# Fitting a nanobody to the helices of FlgN

The target is the flagellar protein FlgN from Spirochaetota, possibly just one domain of it, and the binder is a 120-residue nanobody. All structures and binding effects here come from computation rather than experiment.

Target sequence: MDPRTEFVMKLENNLRTGIEVLAELISSQKRMYQAVVARDWVAVQEESDLLRTFTENFQDYESRRKVLLSSYAASHPGLTANAVFYTVSCTFSGEDRDRLNALYRENRRLLVVSKSENDALNRYVVNAKHIVSGILETIVPARKNKIYTRKGAIAQTASECLVVNRSF

Starting nanobody: DVQLVESGGGLVQPGGSLRLSCAASGDTFNLLSMGWYRQAPGKQRELVATINSYGYTYYADSVKGRFTISRDNAKNTVYLQMNSLRPEDTAVYYCNAKRLLGGGDTPDYWGQGTLVTVSS

Here is the predicted structure of the unmutated complex.
């Protein structure tokens, strides 16, 4: 198989799996919120375990993506070793680039949704702090994750390529 | 172990509709993330739509607004309603299931595929 085609397939599979894991994580966050509101501490413990598992799975897929991107960049003279996603995706044809960028945009959107779910739970728990004070740091360790990029940089496929060249 | 059986493929004219079904057996359906993929001749298999165990959906840009994925947990079945079909939708459509718990190394389950042909 052509090495470029193999790379696109691996990156696409990574991004698709990331979407699916993030969707499960968000669903679990919503169930956790409902369990806390209902004071169903058995359900809270069960969702805590699921949240940890999906968070670890997503972190693993994110790490694998970074390795894929850095390996690709190392073999391409026009790219730096710390190339970001859009810098790499711009090296491909419109069909492959559009698919990769769409999958990446969905990953980024789901991360924002997950942060929103986490923030909602945090606000609720702070108001009831003596009930669940230690659980949030174990269940949703979102603070150590990435700062969200600006929406304008993420929203447009062709513009995303131009923006990546200028600011990240 | 999960077994998936697709049905509902066939020949349809452009602008027409088809509904694909995928019956799942052999495991707890309500714990699976389900999806539809397609492979046109000479092309790579591509994601069409997914639906997670709690109803979250994702669609490829090429099918948004035309295709709808849904699940019926009581019947252990996932559906793909395909409207406004185009010749470029011609492909073998595969049902897929994933159990994403356990560290991400669990295998996917695939159906045998059902052929959809969109032609005059």
């Amino acid at each position: 198989m052509d090495p470029r085609t193999e790379f696109v397939m691996k990156l696409e599979n990574n991004l698709r799996t990331g979407i699916e894991v993030l969707a499960e994580l968000i669903s679990s966050q919503k169930r956790m919120y409902q369990a806390v509101v209902a004071r169903d501490w058995v359900a809270v413990q069960e969702e805590s375990d699921l949240l940890r598992t999906f968070t670890e799975n997503f972190q693993d897929y994110e790490s694998r993506r970074k390795v894929l991107l850095s390996s690709y960049a190392a073999s391409h003279p026009g790219l730096t070793a710390n190339a970001v996603f859009y810098t790499v995706s711009c090296t491909f044809s419109g069909e492959d680039r559009d698919r990769l960028n769409a999958l990446y945009r969905e990953n980024r959107r789901l991360l924002v949704v997950s942060k929103s779910e986490n923030d909602a739970l945090n606000r609720y728990v702070v108001n009831a702090k003596h009930i669940v004070s230690g659980i949030l740091e174990t269940i949703v360790p979102a603070r150590k994750n990435k700062i969200y990029t600006r929406k304008g940089a993420i929203a447009q496929t062709a513009s995303e390529c131009l923006v990546v060249n200028r600011s990240f | 172990d999960v077994q998936l059986v697709e049905s509902g493929g066939g020949l349809v004219q452009p602008g027409g509709s088809l509904r694909l079904s995928c019956a799942a057996s052999g495991d707890t359906f309500n714990l699976l993330s389900m999806g539809w993929y397609r492979q046109a001749p000479g092309k790579q298999r591509e994601l069409v739509a997914t639906i997670n165990s709690y109803g979250y959906t994702y669609y490829a840009d090429s099918v948004k607004g035309r295709f709808t994925i849904s699940r019926d947990n009581a019947k252990n079945t996932v559906y793909l309603q395909m409207n406004s079909l185009r010749p470029e939708d011609t492909a073998v459509y595969y049902c897929n299931a994933k159990r994403l718990l356990g560290g991400g190394d669990t295998p996917d389950y695939w159906g045998q595929g059902t052929l959809v042909t969109v032609s005059s």

Numbering runs sequentially along each chain, with no antibody scheme, and mutations are always in the binder.

The starting design lies across a largely helical face. In CDR2, Asn52, Ser53 and Tyr54 cover the target's Ala23, Glu24, Ser27 and Arg31, while the binder's Tyr56 and Tyr58 reach toward target Glu106. CDR3 runs from target Glu20 across to Phe54, Asn57, Tyr61 and Arg64. The framework adds contacts with target Met9, Arg16 and Glu95. This design is the first lead.

## 1. S33N, S53D and L100I

When S33N, S53D and L100I are introduced, predicted binding declines sharply. In the lead, Ser33 only grazes the target, Ser53 hydrogen-bonds to target Glu24, and Leu100 rests on target Glu20 and Val21. The variant has no reliable pose. An aspartate beside Glu24 could be repelled, but the three effects cannot be separated.

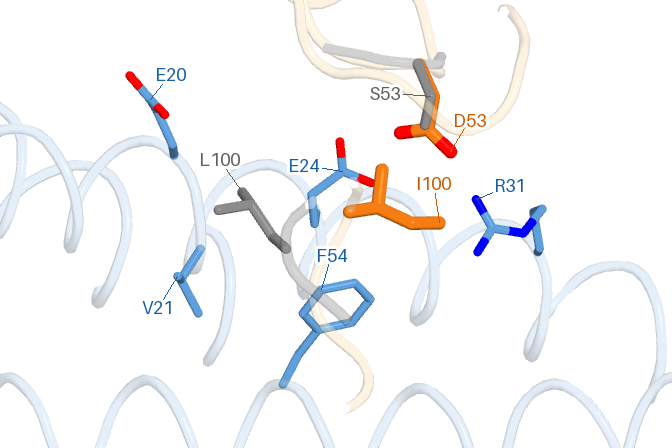
L100I and S53D laid onto the lead's pose near target Glu20, Val21 and Glu24, with old side chains gray, new ones orange and target residues blue. Here and below, any dashes link polar atoms that lie close in one sampled model; the text goes by what most predictions agree on, which may be fewer bonds.

## 2. T50Y, N52Y and G103L

Grafting T50Y, N52Y and G103L onto the current lead greatly loosens its modelled grip. Asn52 fits against target Ala23 and Glu24 and hydrogen-bonds to Ser27 and the Ala23 backbone. Binder Thr50 and Gly103 make only glancing contact. All three replacements are bulkier, so crowding may be why no convincing complex emerges.

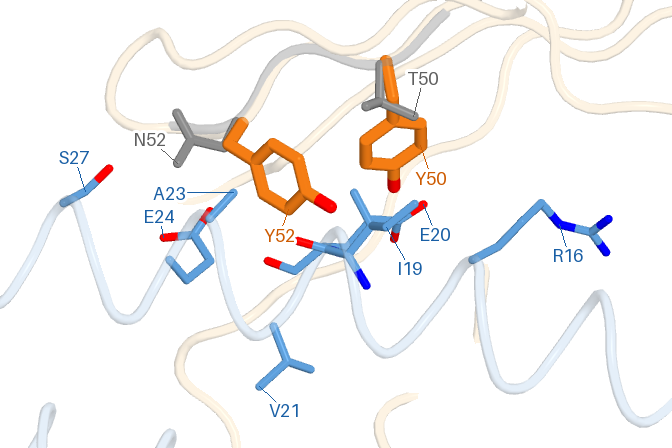
N52Y and T50Y laid onto the lead's pose, with target Arg16, Glu20, Ala23 and Ser27.

## 3. S53T

Predicted binding strength for S53T seems lower than for the current lead. Ser53 hydrogen-bonds to target Glu24 through both backbone and side chain. Threonine keeps the hydroxyl, yet the pose becomes uncertain, perhaps because branching so near the backbone disturbs this geometry.

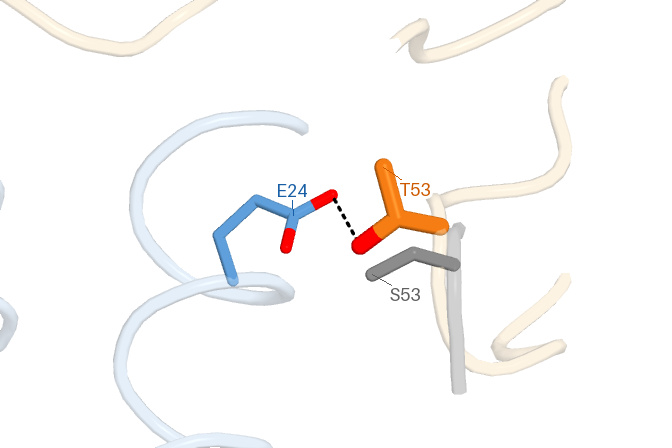
S53T beside target Glu24.

## 4. L101G

With L101G in place, computed binding is weaker than for the current lead. Leu101 sits against the target's Leu50 and Phe54. Glycine removes that hydrophobic side chain and makes the loop more flexible, and either change could explain why the variant cannot be placed with confidence.

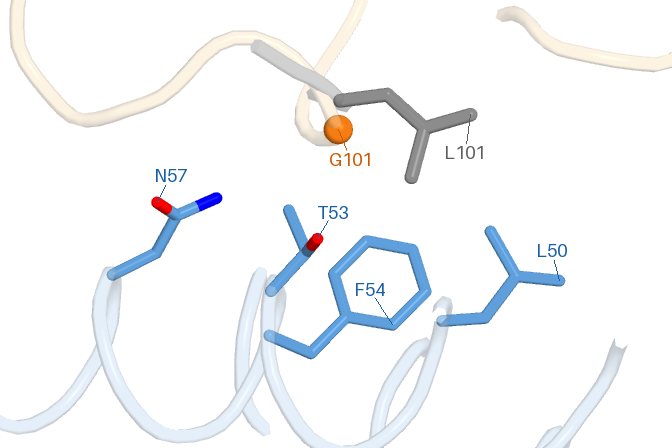
L101G with target Leu50, Thr53, Phe54 and Asn57.

## 5. Y56F

When Y56F is introduced, predicted binding falls steeply. Tyr56 lays its ring on target Ala23 and Leu110 and hydrogen-bonds to Glu106 and Arg109. Phenylalanine lacks only the hydroxyl, yet no dependable pose remains, which suggests that those hydrogen bonds help fix the binder's position.

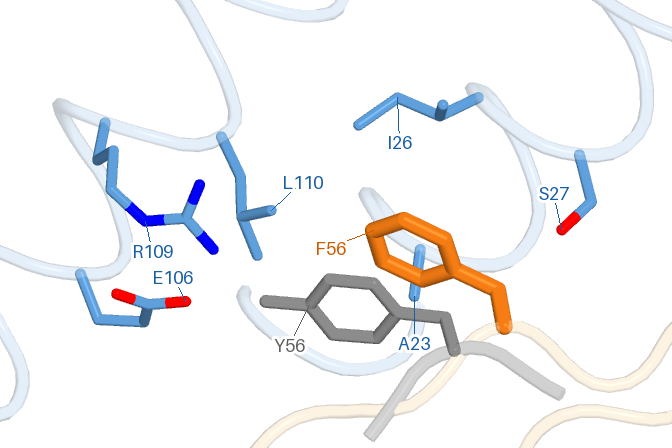
Y56F among target Ala23, Glu106, Arg109 and Leu110.

## 6. S33A, S53E and D105H

Grafting S33A, S53E and D105H onto the current lead loosens its predicted grip considerably, leaving its placement unresolved. Ser33 has little contact to lose. However, Glu53 would bring another acid toward target Glu24, and histidine is a poor substitute for Asp105 in its salt bridge with target Arg64. Either could contribute.

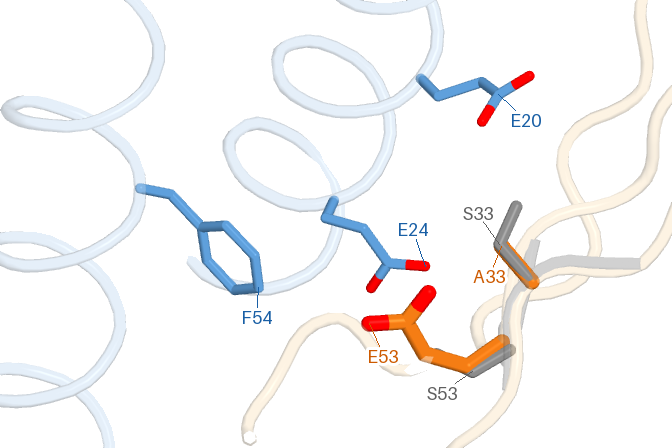
S53E and S33A laid onto the lead's pose, with target Glu20, Glu24 and Phe54.

## 7. N52D, G103R and G104N

Computed binding for N52D, G103R and G104N together seems far weaker than for the current lead. Aspartate lacks the amide donor of Asn52 and adds negative charge near target Glu24. CDR3 also loses two flexible glycines, of which Gly104 makes a backbone hydrogen bond to target Tyr61. There is no trustworthy pose to help apportion the loss.

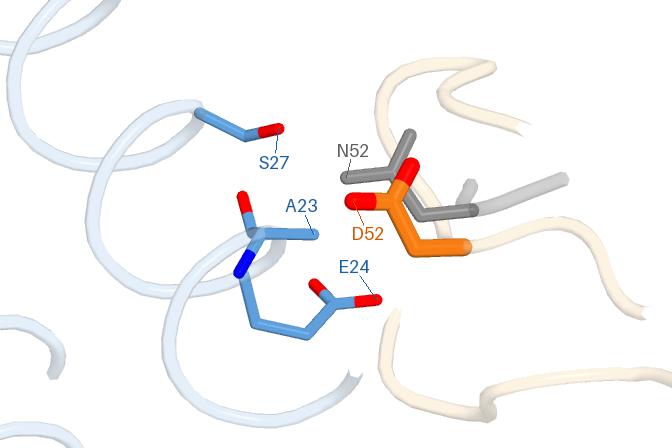
N52D near target Ala23, Glu24 and Ser27.

## 8. Y56R

With Y56R in place, predicted binding is much weaker, and the docking is uncertain. Arginine could in principle pair with target Glu106, but it would also approach Arg109, and it gives up the ring that covers Ala23 and Leu110. Taken with Y56F, this suggests that the site suits a ring and a hydroxyl together.

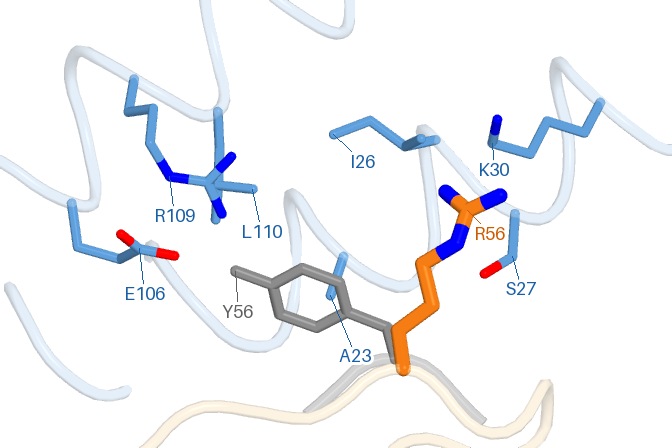
Y56R laid onto the lead's pose, with target Ala23, Glu106, Arg109 and Leu110.

## 9. S53P, Y56S and G103A

When S53P, Y56S and G103A are introduced, modelled binding drops sharply, again without a settled pose. Proline has neither a backbone NH nor a hydroxyl to offer target Glu24. Serine at binder position 56 is probably too short to reach the tyrosine's partners. The effect of alanine at 103, which sits by target Asn57, cannot be singled out.

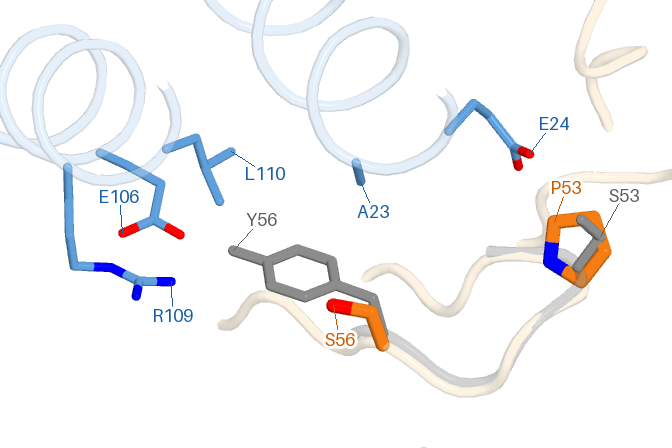
Y56S and S53P laid onto the lead's pose, with target Glu24, Glu106, Arg109 and Leu110.

## 10. N52R

Grafting N52R onto the current lead greatly weakens its predicted hold, and no well-defined complex results. A positive charge near target Glu24 sounds attractive, but Asn52 sits close enough to bond to the backbone of target Ala23. A long arginine probably cannot reproduce that snug fit.

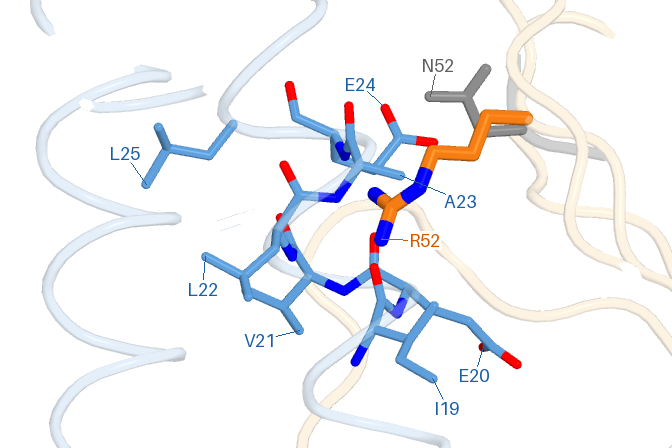
N52R laid onto the lead's pose, beside target residues Ile19 through Leu25.

## 11. Y58F, L101F and G102R

Predicted binding for Y58F, L101F and G102R together seems lower than for the current lead. Tyr58 lies against target Ile19, Leu103 and Glu106, Leu101 meets target Leu50 and Phe54, and Gly102 has no lasting contact. Both phenylalanines could preserve hydrophobic packing, so these contacts do not readily explain the loss or the doubtful pose.

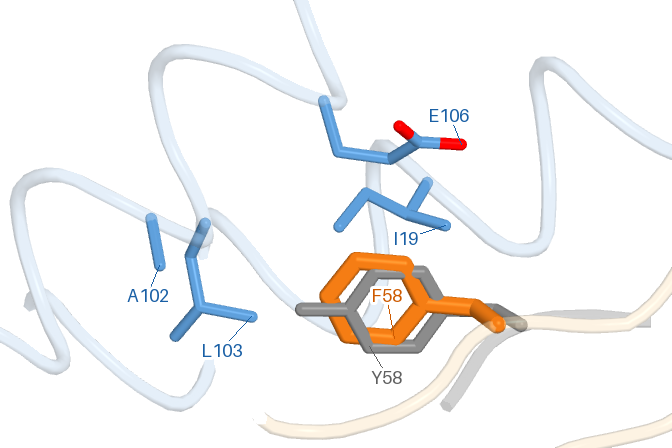
Y58F with target Ile19, Ala102, Leu103 and Glu106.

## 12. Y54G

With Y54G in place, predicted binding is much stronger, and this variant becomes the current lead. Tyr54 rests on target Ser27 and Arg31 and hydrogen-bonds to the latter, whereas glycine merely brushes Glu24.

Other contacts rearrange. Binder Asn96 gains a hydrogen bond to target Arg16, while binder Lys98 stops packing against Glu20 and approaches the like-charged Arg16. Binder Asn52 loses its packing against target Ala23 and its bond to Ser27. This exchange hardly accounts for so large a gain. Perhaps removing the ring, or freeing the backbone, lets the whole binder seat better.

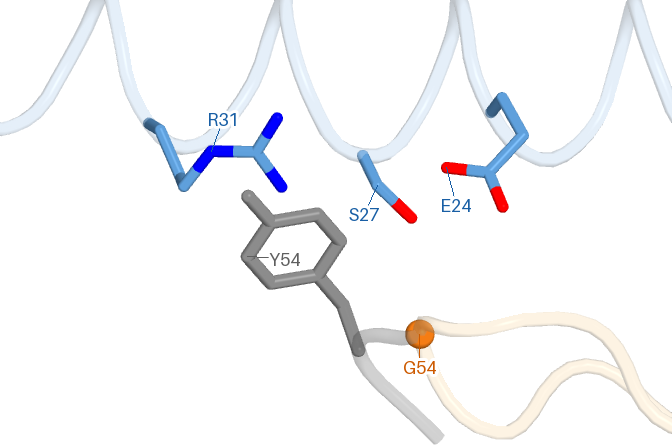
Y54G with target Glu24, Ser27 and Arg31.

## 13. S53R, K98R and G102R

When S53R, K98R and G102R are introduced into the current lead, predicted binding improves, and all three are carried forward. Arg53 replaces the serine's hydrogen bonds to target Glu24 with a salt bridge, though it lies near target Arg31. Arg98, like the lysine, is close to target Arg16, but its broad guanidinium group hydrogen-bonds to Asn13 and Thr17 and pairs with Glu20.

Arg102 only skims target Thr53 and Asn57, and binder Asn52 stops packing against Glu24. Matching the two target glutamates is a plausible source of the gain, although no mutation is tested alone.

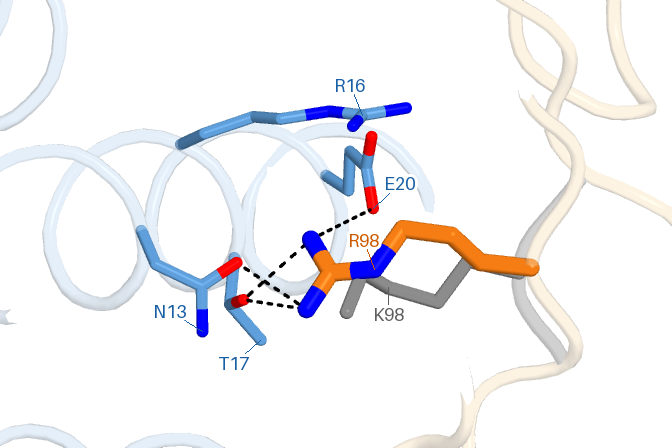
K98R with target Asn13, Arg16, Thr17 and Glu20.

## 14. L101F, R102K and G103V

Grafting L101F, R102K and G103V onto the current lead loosens its computed grip. Leu101 by now only grazes target Asn57, and phenylalanine restores packing with target Leu50 and Phe54. Meanwhile, Lys102 loses the arginine's light contacts, and Val103 loses the glycine's backbone hydrogen bond to Asn57. The loop's backbone fit may matter more than the added hydrophobic contact.

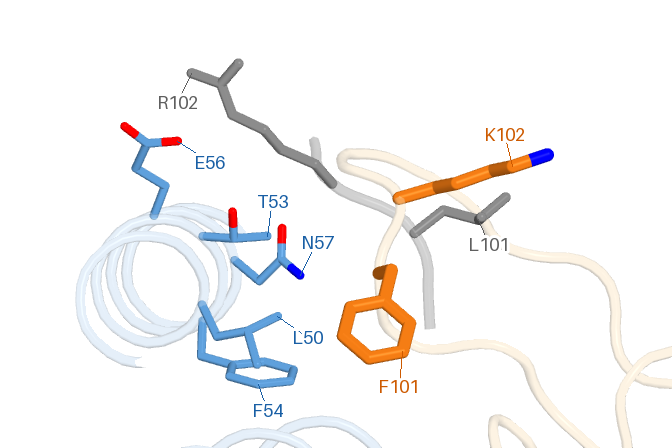
L101F and R102K with target Leu50, Thr53, Phe54 and Asn57.

## 15. G104A

Predicted binding for G104A seems level with the current lead, which stays unchanged. Alanine keeps the backbone hydrogen bond to target Tyr61 and adds packing against it. Elsewhere, binder Lys43 loses its salt bridge to target Glu95. The methyl group appears to fit without bringing a net benefit.

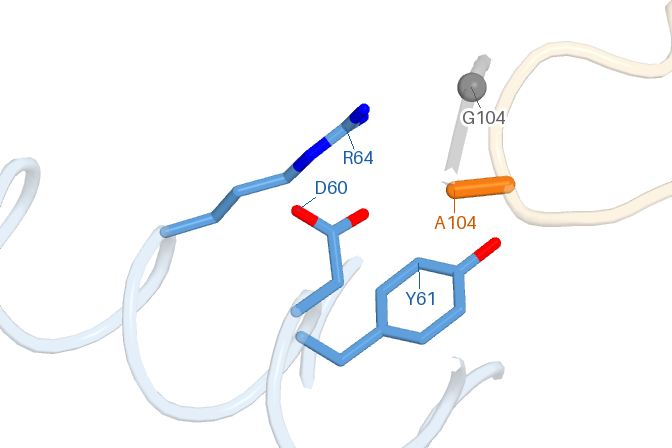
G104A with target Asp60, Tyr61 and Arg64.

## 16. N30S, G104A and P107E

With N30S, G104A and P107E in place, modelled binding is stronger, and this variant becomes the current lead. Binder positions 30 and 107 make no persistent target contact before or after. Ala104 nestles against target Asp60 and Tyr61, and its backbone hydrogen bond moves from Tyr61 to Asn57.

Binder Glu46 gains packing with target Arg99, Tyr56 a hydrogen bond to target Arg109, and Gly103 a backbone bond to target Arg64. The binder gives up Tyr37's packing with target Arg16, Leu100's with Glu20, and Asp105's salt bridge to Arg64. Since G104A alone is neutral, the other mutations presumably contribute indirectly, perhaps by reshaping the loops.

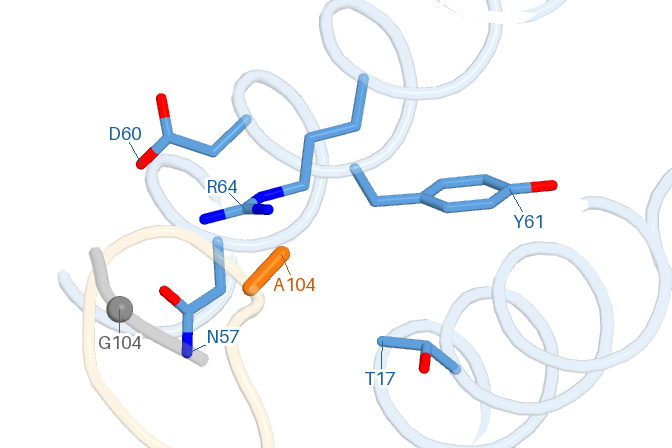
G104A, with the previous binder laid onto the new pose near target Asn57, Asp60, Tyr61 and Arg64.

## 17. M34W, N96Y and A104K

When M34W, N96Y and A104K are introduced, predicted binding declines sharply and the pose shifts. Trp34 loses the methionine's slight contact with target Arg16, and Tyr96 trades a hydrogen bond to Arg16 for a faint touch on Glu20. Lys104 lies along target Asn57 and Asp60, its backbone now bonding to Tyr61.

Binder Gln44, Glu46 and Thr50 lose their packing with target Thr5, Arg99 and Arg16, respectively. New contacts from binder Leu32, Asn52 and Asp105 to target Glu20, Glu24 and Arg64 apparently do not compensate. Three larger side chains may simply disturb the seating.

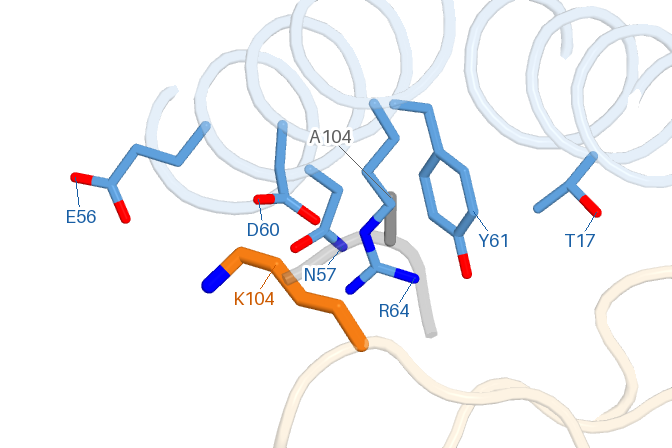
A104K with target Asn57, Asp60, Tyr61 and Arg64.

## The final design

The best design is variant 16, carrying N30S, S53R, Y54G, K98R, G102R, G104A and P107E. Its interface is modelled with confidence, and its predicted binding is far stronger than the starting design's.

Final sequence: DVQLVESGGGLVQPGGSLRLSCAASGDTFSLLSMGWYRQAPGKQRELVATINRGGYTYYADSVKGRFTISRDNAKNTVYLQMNSLRPEDTAVYYCNARRLLRGADTEDYWGQGTLVTVSS

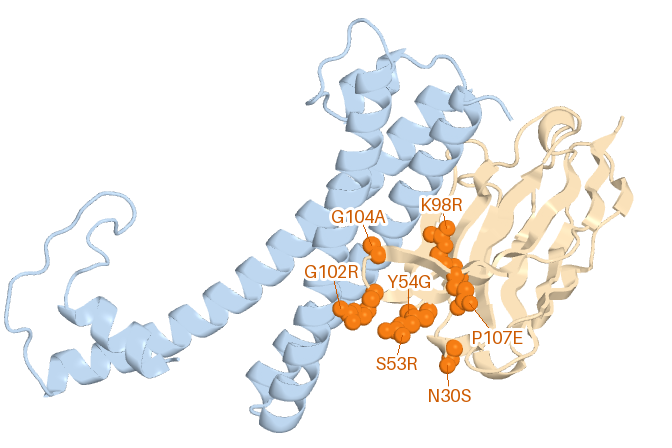
The whole final complex, with the target pale blue, the binder pale orange and side chains that differ from the start as orange spheres.

## What this target wants

The predictions favor positive charge and hydrogen-bond donors along the target's Asn13 to Glu24 stretch. Binder Arg53 pairs with Glu24, and binder Arg98 engages Asn13, Thr17 and Glu20. Neutral polar groups, binder Tyr37 and Asn96, meet target Arg16. At the framework edge the charges reverse, with binder Glu46 and Asp61 pairing with target Arg99 and Arg105.

They also favor aromatic rings at binder positions 56 and 58, covering target Ile19, Ala23, Leu103 and Leu110. Position 56 appears to need tyrosine, whose hydroxyl reaches target Glu106 and Arg109. Nearby, the preference is for a compact asparagine at binder position 52 and glycine over tyrosine at 54.

In CDR3, the favored design keeps leucines at 100 and 101, followed by small residues at 103 and 104 whose backbones bond to target Asn57 and Arg64.

The clearest things to avoid, each predicted to weaken the starting design on its own, are phenylalanine or arginine at binder position 56, arginine at 52, threonine at 53 and glycine at 101. Acids facing target Glu24 and bulky residues at binder positions 96, 103 and 104 also look unfavorable, though that evidence comes only from combined mutations.